# An antibody Fv against a Planctomycetota HPt protein

The target is a protein from Planctomycetota containing an HPt (histidine phosphotransfer) domain. Its site is mostly helical, with exposed hydrophobic side chains among charged and polar ones.

Target sequence: MEFNINPNHQQQPTNRLVSTYSGDPEIHDLVVEFVREMPHRVRLANEAFMRGDRLRLQFWAHQMHGGAGGYGFLEISKKAAILEKTISTNQPLENIFQALLVVTNLCERASAN

Starting Fv: VH: QVQLVQSGAEVKKPGSSVKVSCKASGGLSSIPLLSWVRQAPGQGLEWMGWIIVTVGKANYAQKFQGRVIITADESSNTAYMELNSLKSEDTAVYYCAKIEVLVLDSDDDSALIVLEIWGQGTMVTVSS VL: DIVLTQTPLSLPVSLGDQASISCRSSQSLENSDGYSYLHWYLQKPGQSPKLLIYKASDRASGVPDRFSGSGSGTDFTLKISRVEAEDLGVYFCSQSKNVFKLTFGAGTKLELK

The predicted pose of the binder on its target:
Amino acid sequence: MEFNINPNHQQQPTNRLVSTYSGDPEIHDLVVEFVREMPHRVRLANEAFMRGDRLRLQFWAHQMHGGAGGYGFLEISKKAAILEKTISTNQPLENIFQALLVVTNLCERASAN
Amino acid sequence: QVQLVQSGAEVKKPGSSVKVSCKASGGLSSIPLLSWVRQAPGQGLEWMGWIIVTVGKANYAQKFQGRVIITADESSNTAYMELNSLKSEDTAVYYCAKIEVLVLDSDDDSALIVLEIWGQGTMVTVSS
Amino acid sequence: DIVLTQTPLSLPVSLGDQASISCRSSQSLENSDGYSYLHWYLQKPGQSPKLLIYKASDRASGVPDRFSGSGSGTDFTLKISRVEAEDLGVYFCSQSKNVFKLTFGAGTKLELK
């Protein structure tokens, strides 16, 4: 039997990325909406990448950097900025996709609570 | 856990096509990236391509470009690999495999991919 | 293409022996993060391949500590400290440095003398 100070907690903390505003009643509903939109945002990024639409993917990364930061997802914001820079400095397609995989993995783990 | 169950063995004539299915027991939507790999008898592994499941867009190894079509049908939780214009050298076991994306720790800016969960394989024999 | 060359192609052993398998890459597998994107798979007779080692040296879940991976850049080694019957099969190295063109070594068959 494992000793645990929170015995009702069944999930690993490392699987969720919780907004720094999760406890803020003034912004919580906006965080919920931002998280609800995340699967669609991920789809758009992947589509831009597979289409070779470099400018659309760069714009997506720019918007995610600002938006995620504003809703308390600082790690997503940081990695989106790195993706944007990887595209703007014309790095190899492999590097762009690896940076995209980081951002989209974090986006899929985002949680308002 | 996700399990990948593939369609049964096939015997094909040269010049024909084969379509191998790969059903995800935990649901295909839980698999962002799926890969196809083949293995000729007594030979090594040869990567054929991967698909971004939710987008339905595939990336193919150059050797198979123009002959292979990889698709996904989320409503049936099944991915497919179709190989056209079959030749005797296409005789192989064909595997689907779930790509696991491993985001390295927060100090690093990269992810790596590995083939974590494999289907049981589908033998395709091409003979006259 | 990144070519992976494994040696030996066949490795006869007695149970309890130490085994050592080499994988050499035609190009550096080191990414900008300083890690080498080299992985090892084991295919037991009649089975699908199974992930054994990733990122050159990290054991996959459930892999015993008698397996160890080492190396960086272009030269990699998989060692088994004491071969057991369940370790028999074909070992493949694989690279994901180029995510658009995954490649495998030809395999090393670990078999009884």
């Amino acid at each position: 039997m494992e000793f645990n100070i929170n015995p009702n907690h069944q999930q690993q903390p490392t699987n969720r990325l919780v907004s720094t505003y999760s406890g803020d009643p003034e912004i919580h509903d906006l965080v919920v909406e931002f998280v609800r939109e995340m699967p669609h945002r991920v789809r758009l990024a992947n589509e831009a990448f597979m289409r070779g639409d470099r400018l659309r993917l760069q714009f997506w990364a720019h918007q995610m950097h600002g938006g995620a930061g504003g809703y308390g997802f600082l790690e997503i914001s940081k990695k989106a900025a790195i993706l944007e820079k990887t595209i703007s400095t014309n790095q190899p397609l492999e590097n762009i996709f690896q940076a995209l995989l980081v951002v989209t993995n974090l986006c899929e783990r985002a949680s308002a609570n | 856990q996700v399990q990948l169950v593939q369609s049964g063995a096939e015997v094909k004539k040269p010049g024909s096509s084969v379509k191998v299915s790969c059903k995800a027991s935990g649901g295909l939507s839980s698999i962002p990236l799926l890969s196809w790999v083949r293995q000729a008898p007594g030979q090594g592994l040869e990567w054929m391509g991967w698909i971004i499941v939710t987008v339905g867009k595939a990336n193919y190894a150059q050797k198979f470009q123009g002959r292979v079509i990889i698709t996904a049908d989320e409503s049936s939780n099944t991915a497919y690999m179709e190989l056209n214009s079959l030749k005797s050298e296409d005789t192989a076991v064909y595997y689907c495999a779930k790509i696991e994306v491993l985001v390295l720790d927060s100090d690093d800016d990269s992810a790596l991919i590995v083939l974590e969960i494999w289907g049981q394989g589908t033998m395709v024999t091409v003979s006259s | 293409d990144i070519v992976l060359t494994q040696t030996p192609l066949s490795l006869p052993v007695s149970l309890g022996d130490q085994a050592s398998i080499s994988c050499r890459s035609s190009q550096s597998l080191e990414n900008s993060d300083g890690y080498s994107y080299l992985h090892w798979y084991l295919q037991k007779p009649g089975q699908s391949p199974k992930l054994l080692i990733y990122k050159a040296s990290d054991r996959a879940s459930g892999v015993p500590d008698r397996f160890s991976g080492s190396g960086s850049g272009t030269d990699f080694t998989l060692k088994i400290s004491r071969v057991e019957a369940e370790d028999l099969g074909v070992y493949f190295c694989s690279q994901s440095k180029n995510v658009f063109k995954l490649t495998f070594g030809a395999g090393t068959k670990l078999e009884l003398k």

All structures and effects on binding here are computed predictions, not laboratory measurements. Binder residues are marked VH or VL and numbered sequentially along each chain; unmarked residues belong to the target. Each variant is built on and compared with the template, the best design so far.

Initially, VH W50, VH I52, VH V55 and VH K57 in CDR-H2 cover the area around M50. CDR-H3 rests on L101, V102 and N105 and extends to K79 and I82. VL V99 and VL F100 meet F97, while VL N31 hydrogen-bonds to Q98.

## The loops around M50, Q98 and V102

With VH K57R, VH V103L, VH S106Y and VL N98T, the modelled interaction gets much weaker. Previously, VH V103 lies against V102 and N105, and the backbone of VH S106 bonds to K79. Larger side chains may crowd these spots, but the variant cannot be placed reliably, so the cause is uncertain.

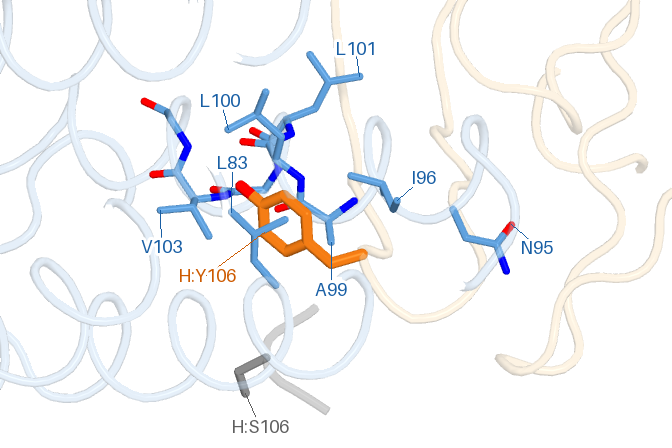
VH S106Y overlaid on the template's pose near target L100, L101 and V102, with the old side chain gray, the new one orange and target residues blue. The close-ups each come from a single predicted structure, whose polar contacts are dashed; the discussion ignores those that don't recur across predictions.

The combination VH A58T, VL Y37M and VL K97S is predicted to impair binding. The original residues only graze M50 or Q98, and their replacements make no lasting contact. The Fv shifts, and VH V55 takes over from VH I52 against M50. Peripheral residues may therefore help position their neighbors.

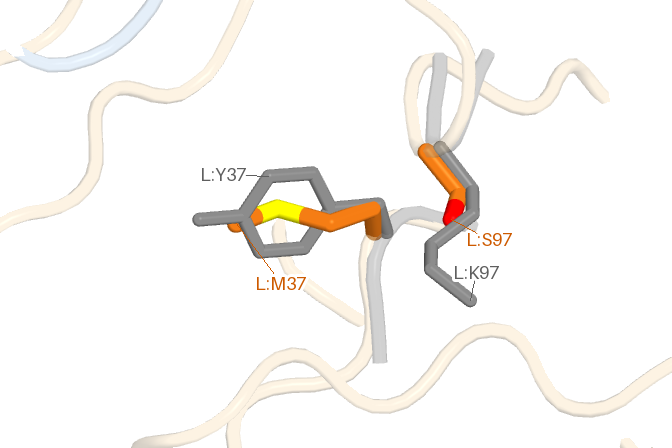
VL K97S and VL Y37M, with the old binder overlaid on the new pose and no target residue close enough to draw.

A variant carrying VH V103T, VL N31D, VL V99L and VL F100G underperforms badly in silico. No dependable pose emerges. Glycine removes the ring that covers F49, L93, E94 and F97, a plausible cost. Threonine also adds polarity beside V102, and aspartate changes the hydrogen-bonding partner of Q98.

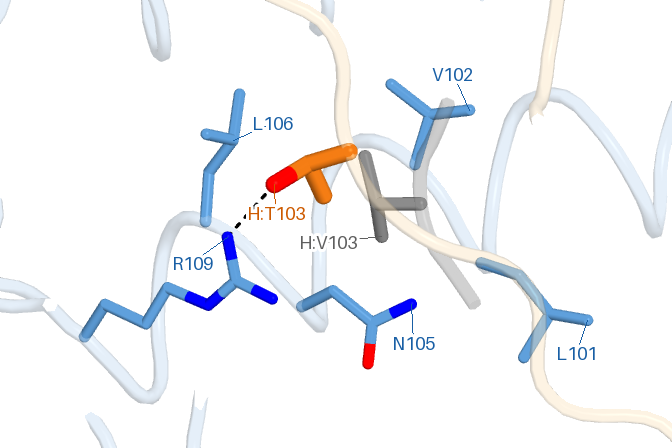
VH V103T beside target V102, N105 and L106.

Together, VH V55Y, VH V103Y, VH D108Q and VL V99I are predicted to impair binding severely. The template's valines fit against N46 and E47, V102 and N105, and F97, respectively. All become larger, which suggests crowding, although the new arrangement is too uncertain to confirm it.

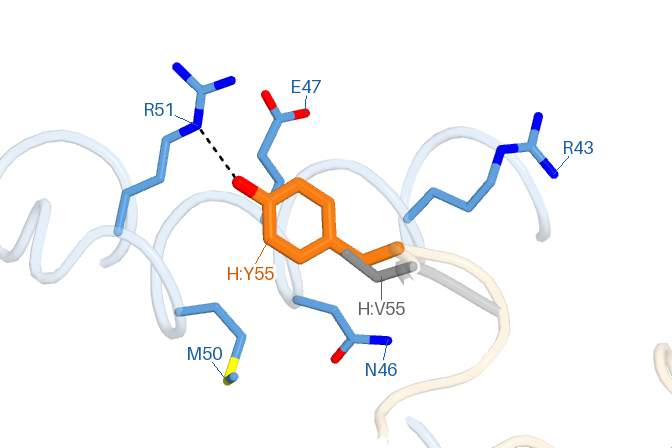
VH V55Y near target N46, E47 and M50.

## CDR-H3 and the neighboring loops

The modelled interaction weakens sharply with VH D108Y, VH S110F and VH I113K. VH I113 gives L101 a hydrophobic partner, so lysine could be bringing a charge into a nonpolar contact. The new rings, at positions facing K79 and V102, might also interfere. No trustworthy pose is available to separate these explanations.

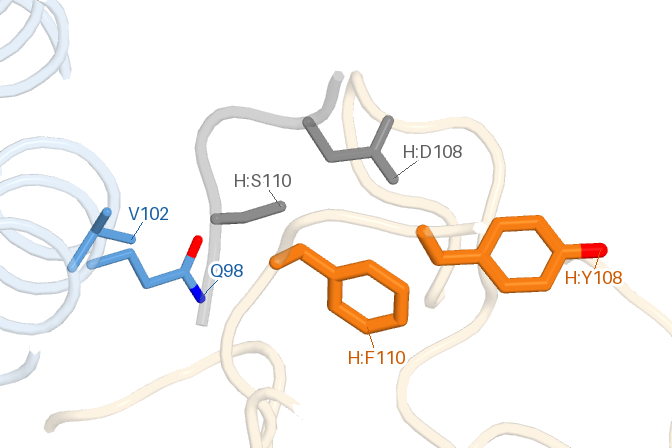
VH D108Y and VH S110F overlaid on the template's pose near target Q98 and V102.

The set VH N59E, VH D109N, VL N31D and VL N98G falls far short of the template in silico. Its placement is unresolved. The edits alter the residue against I82 and again put aspartate opposite Q98. Unlike asparagine, aspartate cannot normally donate a side-chain hydrogen bond, which may matter here.

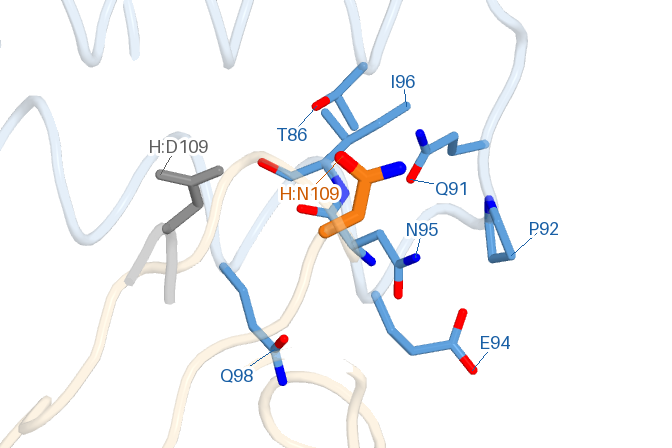
VH D109N overlaid on the template's pose near target T86, N95 and I96.

For VH P32I, VH I52M and VL V99Q, the prediction is greatly impaired binding. The Fv finds no convincing position. Flexible methionine replaces a branched side chain against N46 and M50, and polar glutamine replaces valine against F97. Losing the proline, which has no stable target contact, could reshape CDR-H1.

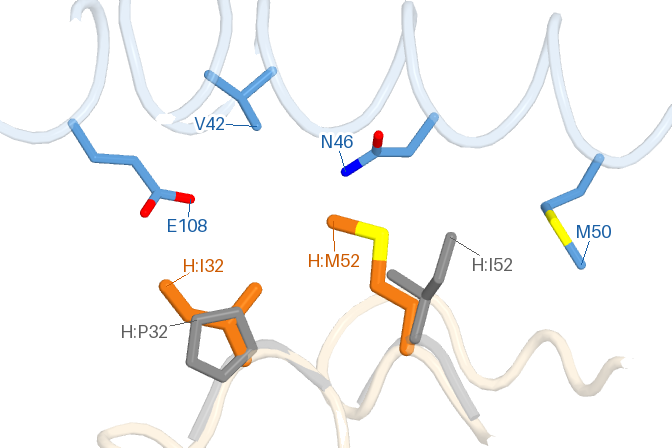
VH I52M and VH P32I overlaid on the template's pose near target N46 and M50.

## The surface around F97 and L101

With VH K57R, VH V101A, VL Y37F and VL F100L, the modelled interaction gets stronger. VL L100 keeps L93, E94 and F97 but loses F49, so an aromatic ring appears unnecessary. Arginine stays against M50, phenylalanine still brushes Q98, and alanine loosens the contact with L101. Elsewhere, VH V55 gains R43, VL N98 settles against E94 and VL K44 reaches F3. These gains may outweigh the losses, though no edit can be credited alone. This variant becomes the template.

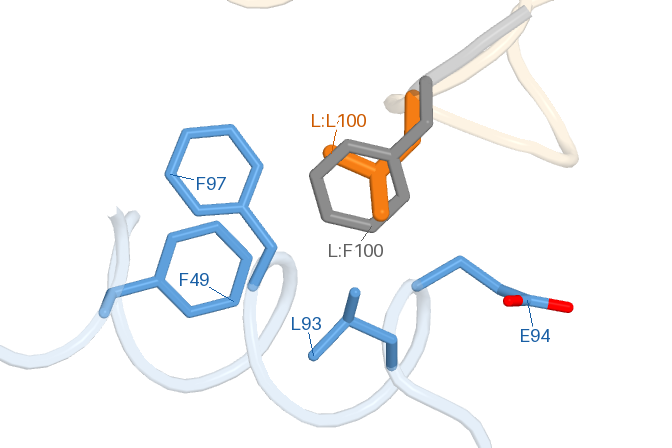
VL F100L among target F49, L93, E94 and F97, with the old binder overlaid on the new pose.

Adding VH A101V, VH V103I and VL V99P is predicted to improve binding. The restored valine sits against L101 again, and isoleucine reaches L106 while retaining V102 and N105. Proline keeps F97 and Q98, gives up E94 and may stiffen CDR-L3. As the Fv shifts, VH R57 forms a salt bridge with E47 and the VL K97 backbone bonds to Q98, although the VH A111 bond to Q98 is lost. Fuller hydrophobic packing and the charge pair plausibly contribute, and these edits join the template.

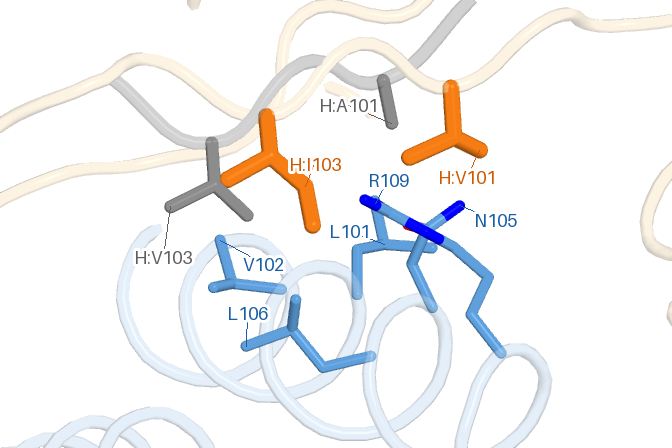
VH V103I and VH A101V facing target L101, V102, N105 and L106.

## The target's N-terminal segment and the E47 edge

The variant with VH L102Q, VH I103V, VL S61Y and VL L100Y underperforms in silico. The pose moves: VL Y61 newly engages N4 and P7, and VH Q102 skims I5. Valine keeps the isoleucine's partners, including L106, while VL Y100 loses E94. The contacts do not clearly explain the decline.

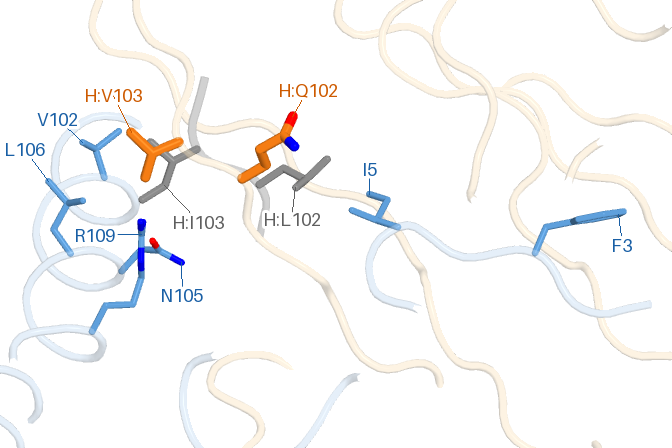
VH I103V and VH L102Q near target I5, V102, N105 and L106.

Introducing VH V55Y, VH R57Y, VH D107T and VH A111H makes the modelled interaction far weaker. No reliable complex results. Tyrosine cannot reproduce the arginine's salt bridge with E47, and larger rings replace the small side chains against R43, E47 and L101. Both the lost charge and the added bulk are possible causes.

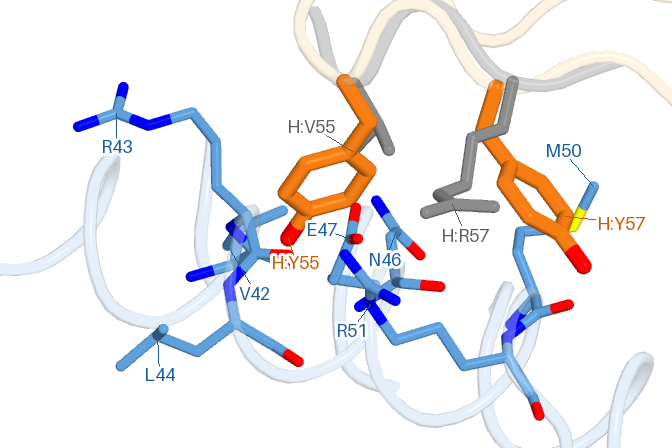
VH R57Y and VH V55Y overlaid on the template's pose near target R43, E47, M50 and R51.

With VH S106R, VH V114Y and VL S61Q, predicted binding is essentially unchanged. Arginine keeps the bond to K79, consistent with that bond using the binder's backbone. Tyrosine gains H9 and glutamine gains P7 and N8, while VH I103 loses L106 in the shifted pose. Extra contact with the target's N-terminal segment seems to offer no net benefit, and the template stays.

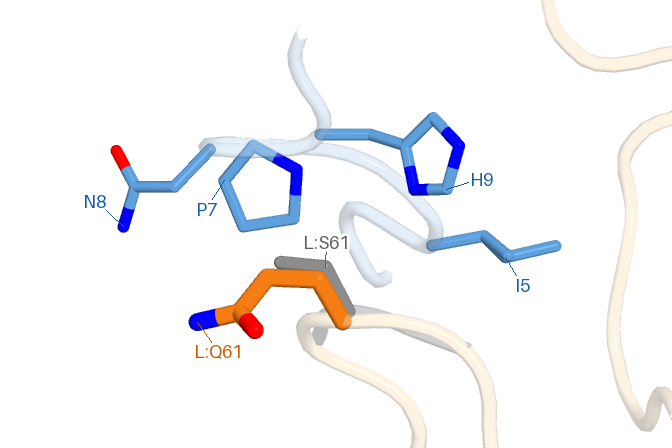
VL S61Q near target P7, N8 and H9, with the old binder overlaid on the new pose.

The edits VH L33I, VH V55F and VL S61D are predicted to impair binding heavily. VH I33 touches the target only lightly, and VL D61 makes no stable contact. Phenylalanine trades R43 for M50, while VH R57 loses both M50 and its salt bridge with E47. The ring probably displaces the neighboring arginine, though the edit is not tested alone.

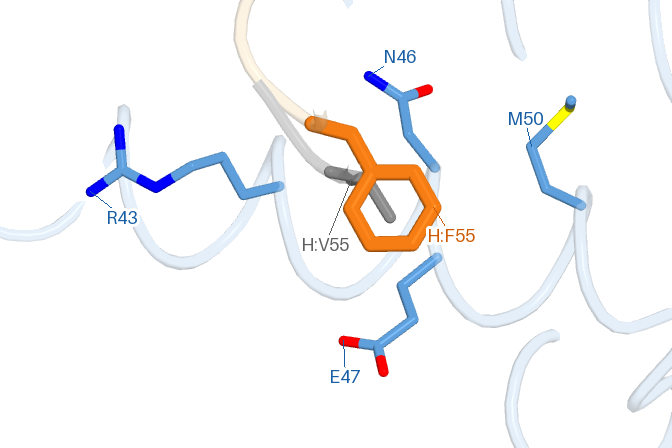
VH V55F among target R43, N46, E47 and M50.

## The CDR-H3 tip near K79

A variant with VH D107G, VH D108S, VH I113L and VL E30L outperforms the template in silico. VH D108 has no stable contact in the template, whereas serine bonds to K79 through its backbone. Leucine turns a glancing contact with L101 into a firm one. Glycine lightly touches K79 instead of I82, and VL L30 stays clear of the target. With the pose adjusted, VH A111 leaves L101 and regains its bond to Q98, and VH I103 loses L106. Removing the adjacent aspartates may let the loop settle better. These edits are kept.

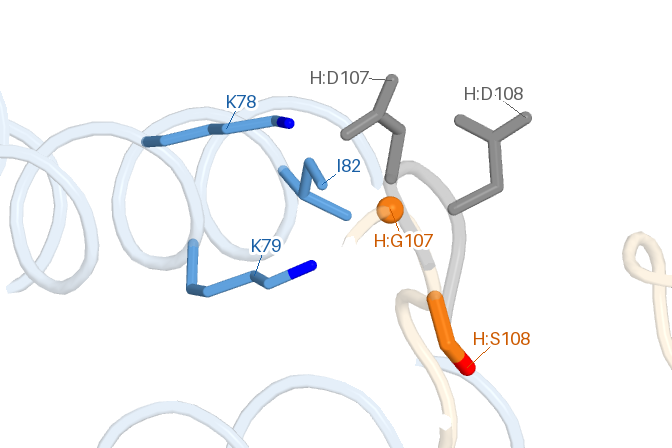
VH D107G and VH D108S beside target K78, K79 and I82.

## What the target wants

This last template is the best design overall, with a confidently modelled interface and much stronger predicted binding than the start. It carries VH K57R, VH V103I, VH D107G, VH D108S, VH I113L, VL E30L, VL Y37F, VL V99P and VL F100L.

Final Fv: VH: QVQLVQSGAEVKKPGSSVKVSCKASGGLSSIPLLSWVRQAPGQGLEWMGWIIVTVGRANYAQKFQGRVIITADESSNTAYMELNSLKSEDTAVYYCAKIEVLILDSGSDSALLVLEIWGQGTMVTVSS VL: DIVLTQTPLSLPVSLGDQASISCRSSQSLLNSDGYSFLHWYLQKPGQSPKLLIYKASDRASGVPDRFSGSGSGTDFTLKISRVEAEDLGVYFCSQSKNPLKLTFGAGTKLELK

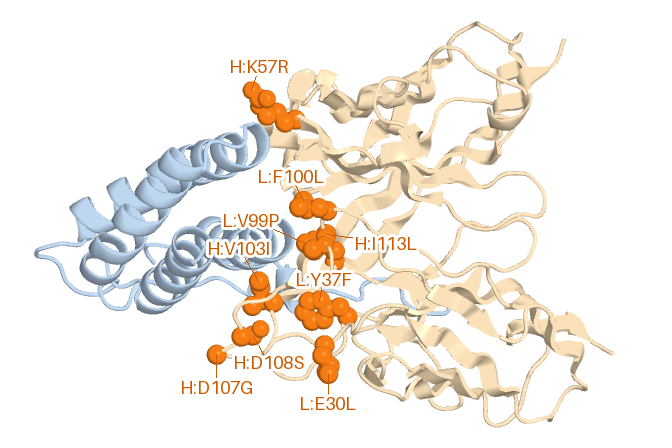
The final complex, with the target pale blue, the binder pale orange and side chains that differ from the start as orange spheres.

The predictions favor hydrophobic cover, mostly from medium-sized side chains. VH W50 and VH I52 cover M50, VH V101 and VH L113 meet L101, and VH I103 lies on V102 and N105. VL P99 and VL L100 surround F97, with the leucine also reaching F49 and L93.

Around this core, they favor a compact valine at VH 55, arginine at VH 57 to pair with E47 despite nearby R51, and small residues at VH 107 and VH 108. Loop backbones supply the hydrogen bonds to K79 and Q98.

Because edits always come in groups, the cautions are inferences. The predictions argue against aromatic rings at VH 55, aspartate at VL 31, glycine at VL 100, and polar or charged replacements at VH 103, VH 113 and VL 99. They give little reason to pursue extra N-terminal contacts for their own sake.